A minibinder against a Peptostreptococcus universal stress family protein

A phenylalanine, flanked in its strand by valine and isoleucine, marks the site examined here on a universal stress family protein from Peptostreptococcus. The strand leads through a short loop into a helix bearing a methionine, and a more highly charged helix lies nearby.

Target sequence: MTTKKILVPIDGTERSMHSLNFIKENYSPDKVELHIINVKELVFIDGISMSDEIKTSEKNGRELLDKARDVVSEFKTDASFTFGYAGDEIVRHAEELGIDIIVMTKSTKKGLTRIIGSCTAYVLKHAKCTLVIIPE

The starting minibinder, 79 residues long: MTREEKYREKAERMADLLKPDAEEMKAAGITTRIRMAFDTKTNRLIVTTRADEAALTPEQLALFAGFQARVQAWTAQVN

Predicted structure:
Amino acid sequence: MTTKKILVPIDGTERSMHSLNFIKENYSPDKVELHIINVKELVFIDGISMSDEIKTSEKNGRELLDKARDVVSEFKTDASFTFGYAGDEIVRHAEELGIDIIVMTKSTKKGLTRIIGSCTAYVLKHAKCTLVIIPE
Amino acid sequence: MTREEKYREKAERMADLLKPDAEEMKAAGITTRIRMAFDTKTNRLIVTTRADEAALTPEQLALFAGFQARVQAWTAQVN
Repeated sequence: MTTKKILVPIDGTERSMHSLNFIKENYSPDKVELHIINVKELVFIDGISMSDEIKTSEKNGRELLDKARDVVSEFKTDASFTFGYAGDEIVRHAEELGIDIIVMTKSTKKGLTRIIGSCTAYVLKHAKCTLVIIPE
Repeated sequence: MTREEKYREKAERMADLLKPDAEEMKAAGITTRIRMAFDTKTNRLIVTTRADEAALTPEQLALFAGFQARVQAWTAQVN
């Protein structure tokens, strides 16, 4: 019996955690393994405390991933944190890990619920595996 | 060392190199936005800088252009 590999991007928003709830409701823990990722884009205003912000971002990402793993603790999980462009890193991880399914929430521009955000659009265009987009 | 650890080290090294230049921009009244990302295909740090150039005086624009050139030089040095 082959276990399916699911990639689950999260970004710390409540909405991104809905992907984990979707997985709990729709997949059996013995049939899938979860690869949870958090990708952080580094943006600094005036360059103040760049080194401290890098360290804080990594700490916050690790804490977020720990929480995510607790939410889906019945599943076999792996977690990774990286810096980069979110869409690019999602596609790269999917290829490197041999991911069967990406489950992610839809990114949108504020105030424009029908506009797909750049991360979701990038993943849709470039992913070579099944993509499940959770609307909310 | 993992890829993620190598990227973090490059970003921290870049942050250290940029600090005096970023302080110079702040002292000149130029608000800058610095973005760092890792290109996984080339294993290179990518650094971009932006400012609201329409709000800058000609003197501030010249300072910002010099800053951007130094950012490019530092980025090459880190990679």

All structures and binding effects here were predicted by a model, and experiments might show something different. Each mutant was made from the best design so far, the template, and compared with it. Mutations always refer to the binder.

R3->D, in the first helix, rendered the binder less potent than the starting design in the prediction. Neither version could be placed reliably on the target, so no contact explained the cost of reversing this charge. R3 stayed.

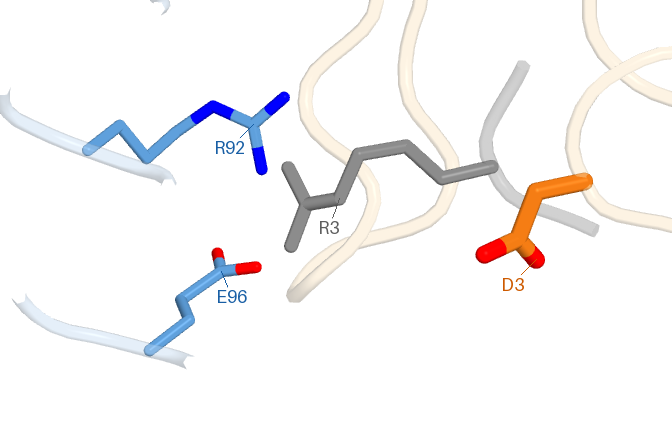
R3->D near target R92 and E96, with the old side chain in gray, the new one in orange and target residues in blue. In every panel, a dashed line is a polar contact in that particular model; a bond that most other predictions lack is treated as absent in the text.

With E12->L present in the first helix, the binder's predicted hold tightened greatly. The complex now had a well-defined arrangement, with L12 resting against S51, I54 and K55 of the target helix. Leucine probably suited the nonpolar surface offered by the isoleucine and the stem of the lysine, where a carboxylate would be costly to bury. This mutant became the template.

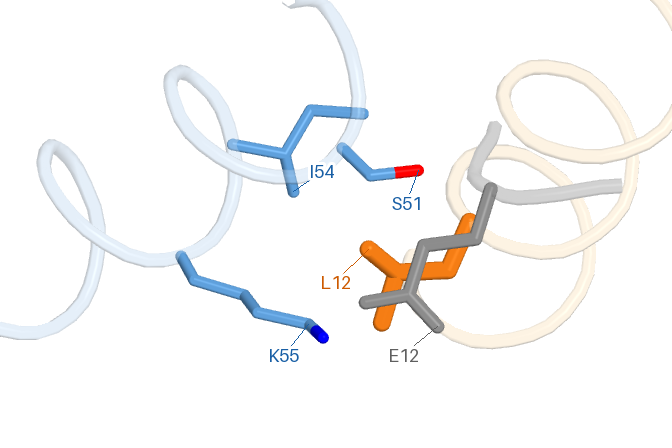
E12->L beside target S51, I54 and K55.

E23->Y, farther along that helix, made for a worse predicted binder. Tyrosine lay against target I48 as glutamate had, but binder T32 lost its main-chain hydrogen bond with target D46, and binder R33 came away from target I45. The ring may have displaced the neighboring backbone, and the mutation was dropped.

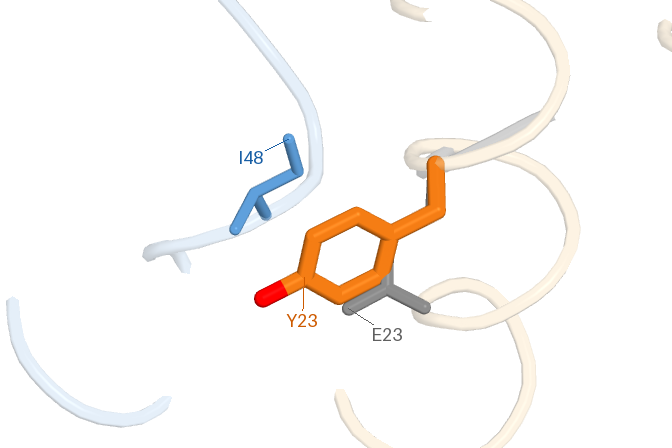
E23->Y beside target I48.

When T32->R was modeled, in the loop before the binder's first strand, the complex was strongly destabilized. Arginine packed against target D46 and formed a salt bridge with it. Its backbone still bonded to that residue, but the original backbone-to-backbone pairing was gone, as was the contact of binder E23 with target I48. The new charge pair apparently could not repay the altered geometry, so T32 remained.

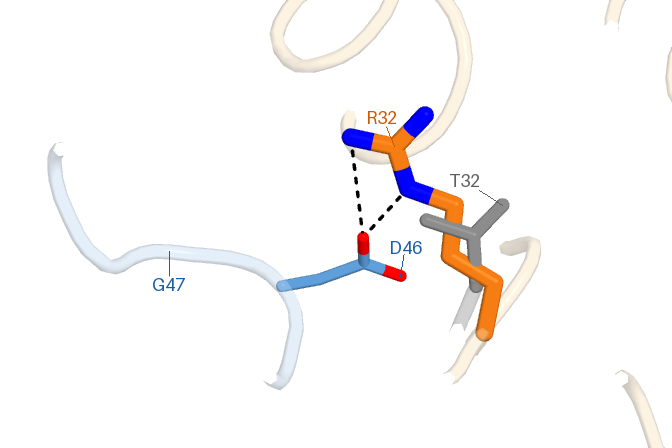
T32->R with target D46 and G47.

L12->I left the binder far less potent than the template, according to the model. Isoleucine still reached target I54 and K55 but no longer met S51. Since the two side chains are isomers, shape was the likely cause: isoleucine branches next to the backbone, fills space differently and is less comfortable in a helix. Leucine was retained.

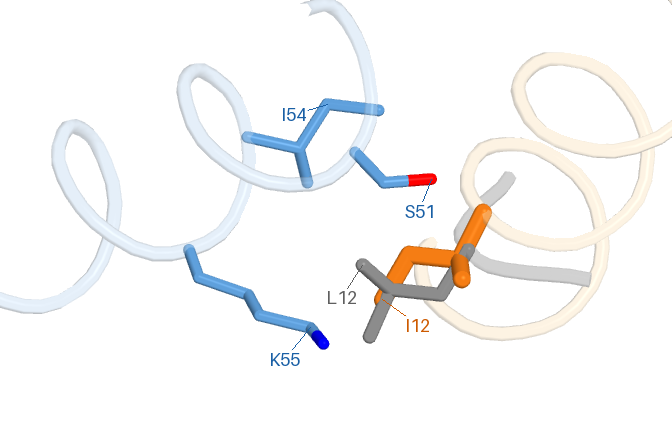
L12->I beside target S51, I54 and K55.

With A15->F in the first helix, the computed grip loosened sharply. Alanine had sat against target M50 and S51, whereas the mutant found no dependable placement. I would infer that the helices approached closely enough here to admit a methyl group but not a ring. The template kept A15.

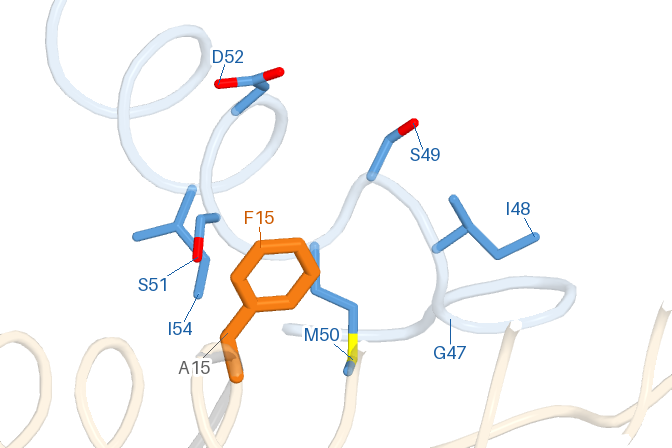
A15->F laid onto the earlier design's pose, among target residues including M50, S51 and I54.

E23->M made no appreciable difference to predicted binding and was not adopted. Methionine maintained the contact with target I48, although binder R33 parted from target V43 and I45. Unlike tyrosine, this flexible side chain spared the bond between binder T32 and target D46, which suggested that the backbone pairing mattered more than the packing of R33.

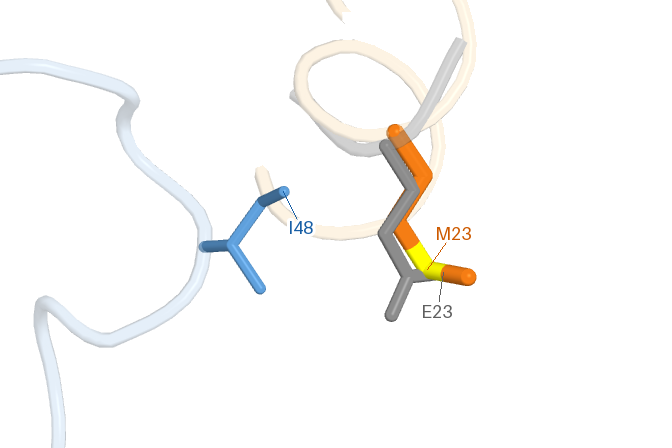
E23->M beside target I48.

When I34->V was modeled in the first strand, the complex became much less stable. Isoleucine had paired its backbone with target F44 while its side chain lay against both F44 and M50. With valine, only one carbon smaller, the model could no longer settle on a binding arrangement. That extra reach probably helped to anchor the strand, and I34 stayed.

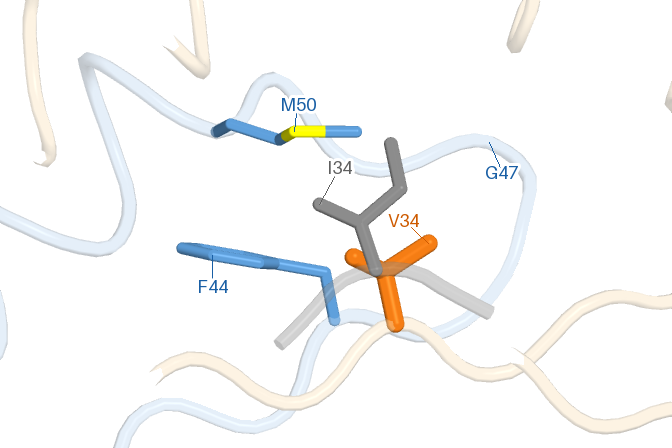
I34->V with target F44, G47 and M50.

I34->T lowered the binder's expected potency and was also set aside. Threonine preserved the main-chain bond to target F44 but gave up the packing against F44 and M50, and binder M36 lost touch with target M50. Both shorter residues thus pointed to a need for nonpolar bulk, though the contacts did not explain why threonine cost less than valine.

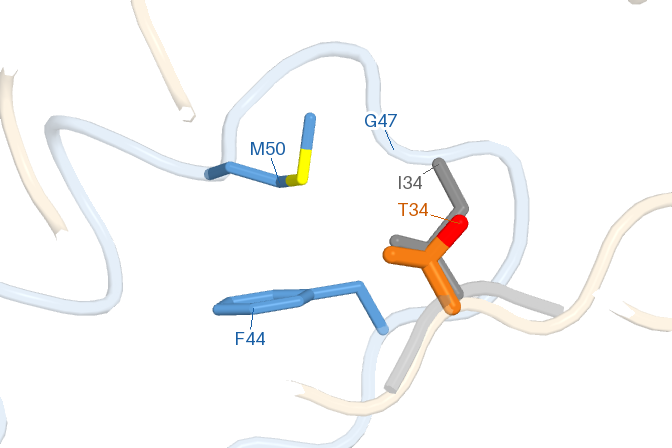
I34->T with target F44, G47 and M50.

With A22->P in place, the predicted hold weakened greatly. Alanine, in the first helix, had nestled against G47 and I48 of the target loop, while the mutant's position on the target was uncertain. Proline lacks the amide hydrogen that a helix relies on and may have distorted this stretch. Alanine was kept.

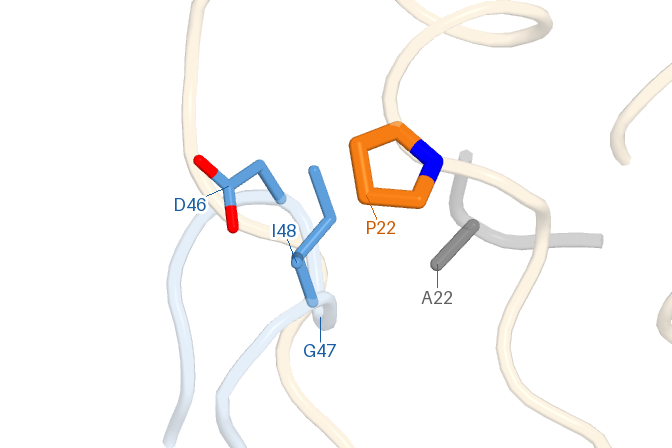
A22->P laid onto the earlier design's pose, with target D46, G47 and I48.

Y7->R, early in the first helix, made the design a better binder in the model. Tyrosine had leaned on target F83. Arginine instead hydrogen-bonded to target T82 and the backbone of F83, and formed a salt bridge with target E89. These polar links seemed to outweigh the nearby positive charge of target R92 and the loss of packing between binder M36 and target M50. The mutant became the template, carrying R7 and L12.

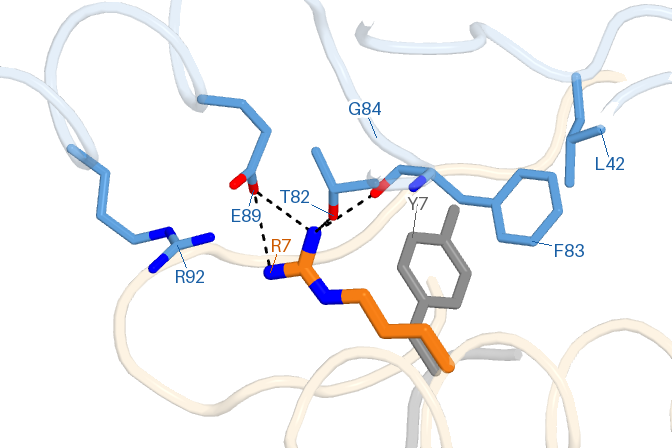
Y7->R among target residues including T82, F83, E89 and R92.

When A37->G was modeled in the first strand, the complex was stabilized. Alanine had pressed against target G84 and Y85, whereas glycine only grazed Y85. Reduced contact did not itself explain the gain, but removing the methyl group may have eased crowding or let the strand bend more favorably. G37 joined the template.

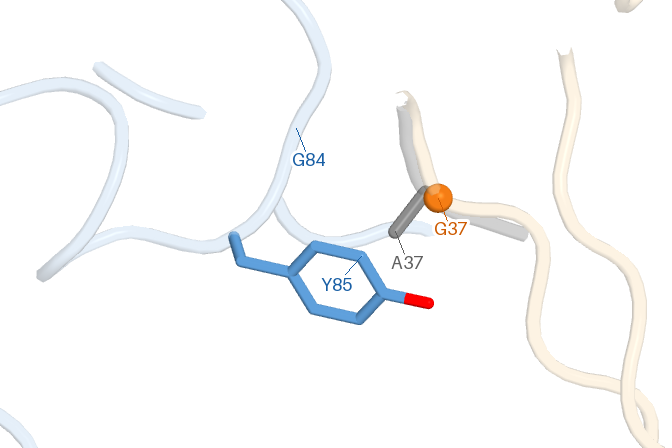
A37->G beside target G84 and Y85.

T40->N, in the loop after that strand, left predicted potency about level with the template. Threonine had rested on target D88 and R92. Asparagine stayed against R92 and hydrogen-bonded to target D88, E89 and R92, including the backbone of D88. Such bonds may merely have replaced bonds to water, and T40 was retained.

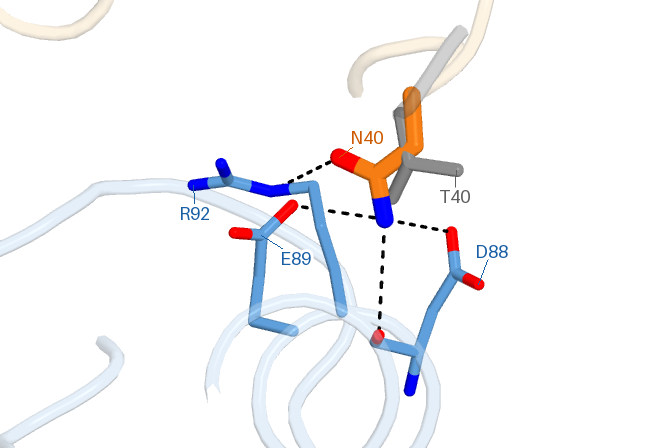
T40->N with target D88, E89 and R92.

With T32->I present, the computed hold stayed much the same, so the template stood. Isoleucine conserved the backbone-to-backbone bond with target D46 and added some packing against it. Set beside the arginine mutant, this suggested that the side chain could vary here as long as the main chains remained paired.

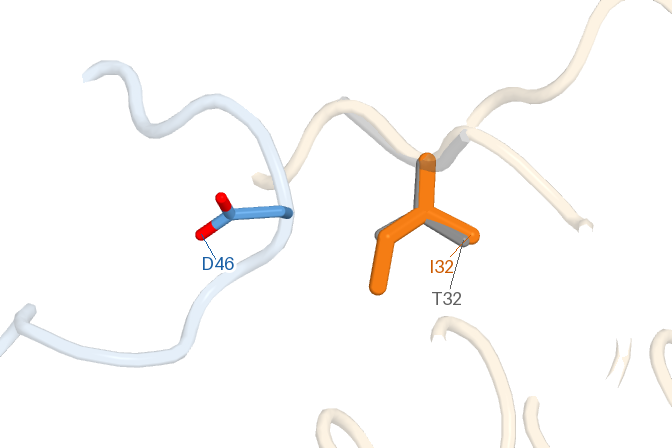
T32->I beside target D46.

W74->K, in the second helix, had little effect on predicted binding. Neither tryptophan nor lysine made lasting contact with the target, presumably the reason that so drastic a change in chemistry was tolerated. It was not carried forward.

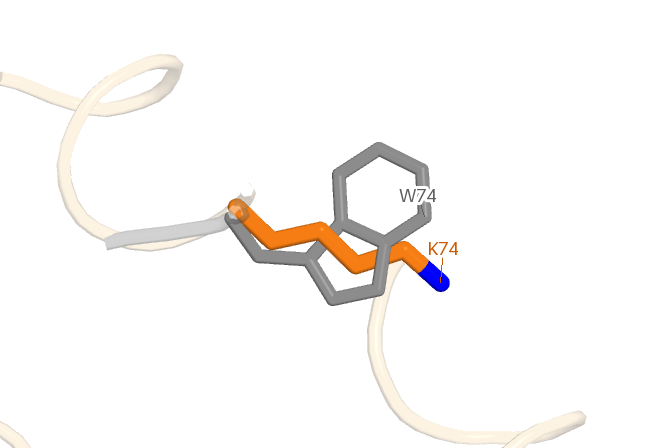
W74->K, with no target residue close enough to be drawn.

When R33->E was modeled in the first strand, the complex was essentially unaffected. Glutamate lay across target V43 and I45 just as arginine had. Those nonpolar neighbors probably used only the aliphatic stem of either residue, leaving the charge at its tip unimportant. R33 stayed.

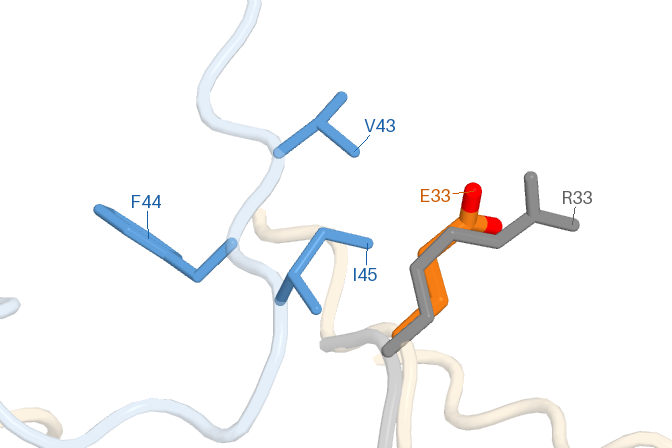
R33->E with target V43, F44 and I45.

R7->Y, restoring the original residue, rendered the binder about as potent as the template in the prediction. Arginine's links to target T82, F83 and E89 disappeared, along with the bond from binder E4 to target T82. In exchange, the like-charge encounter with target R92 ended, and binder Y7, N43 and the backbone of T40 hydrogen-bonded to that residue. Arginine's earlier advantage may therefore have depended on context, since G37 had arrived in between. The template kept R7.

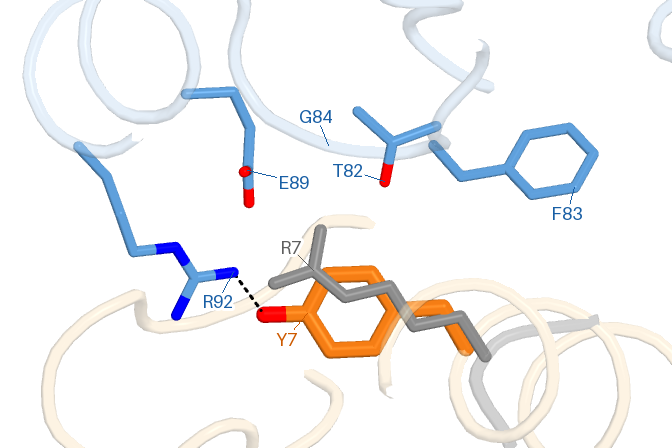
R7->Y among target T82, F83, G84, E89 and R92.

With K26->H in the first helix, the expected grip held roughly steady. Lysine had lain along target I48, while histidine only brushed target D46 and I48. That packing apparently contributed little, and the mutation was not taken up.

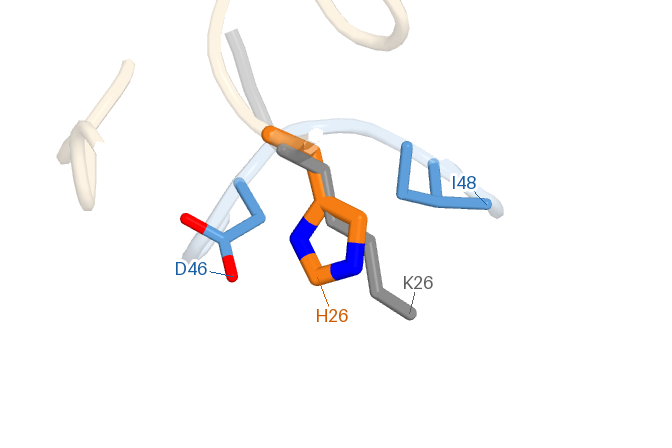
K26->H near target D46 and I48.

The best design overall carried Y7->R, E12->L and A37->G. It was predicted to bind far better than the starting design, with a confidently modeled interface.

Final sequence: MTREEKRREKALRMADLLKPDAEEMKAAGITTRIRMGFDTKTNRLIVTTRADEAALTPEQLALFAGFQARVQAWTAQVN

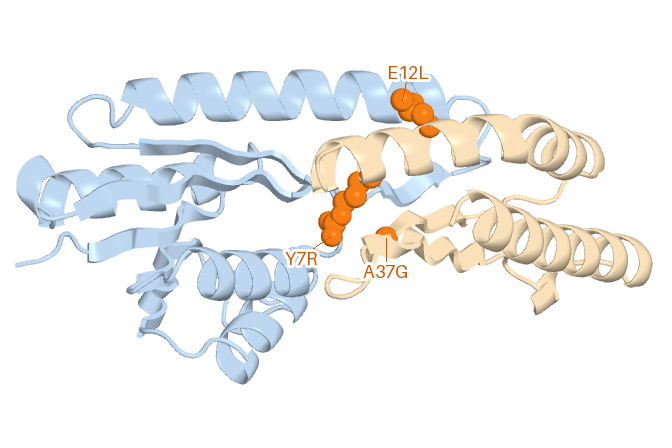
The whole final complex, with the target in pale blue, the binder in pale orange and the side chains that differ from the start as orange spheres.

The predictions favored a binder that paired its main chain with the target's, joining binder T32, I34 and M36 to target D46, F44 and L42, respectively. Around that pairing they favored closely fitted nonpolar side chains: isoleucine at binder position 34 against target F44 and M50, and leucine at position 12 against target S51, I54 and K55. Small residues suited the close approaches, with alanine at binder positions 15 and 22 and glycine at 37. Near target E89 and R92, binder position 7 was served by arginine, or about equally by tyrosine once G37 was present. Arginine was also preferred to aspartate at position 3, while binder positions 26, 33, 40 and 74 tolerated the substitutions tried.

The changes to avoid in the binder, by these predictions, were glutamate or isoleucine at 12, a shorter side chain at 34, an aromatic ring at 15 or 23, proline at 22 and arginine at 32. Added hydrogen bonds and salt bridges did not reliably improve modeled binding, which seemed to depend more on a snug nonpolar fit and undisturbed backbone pairing.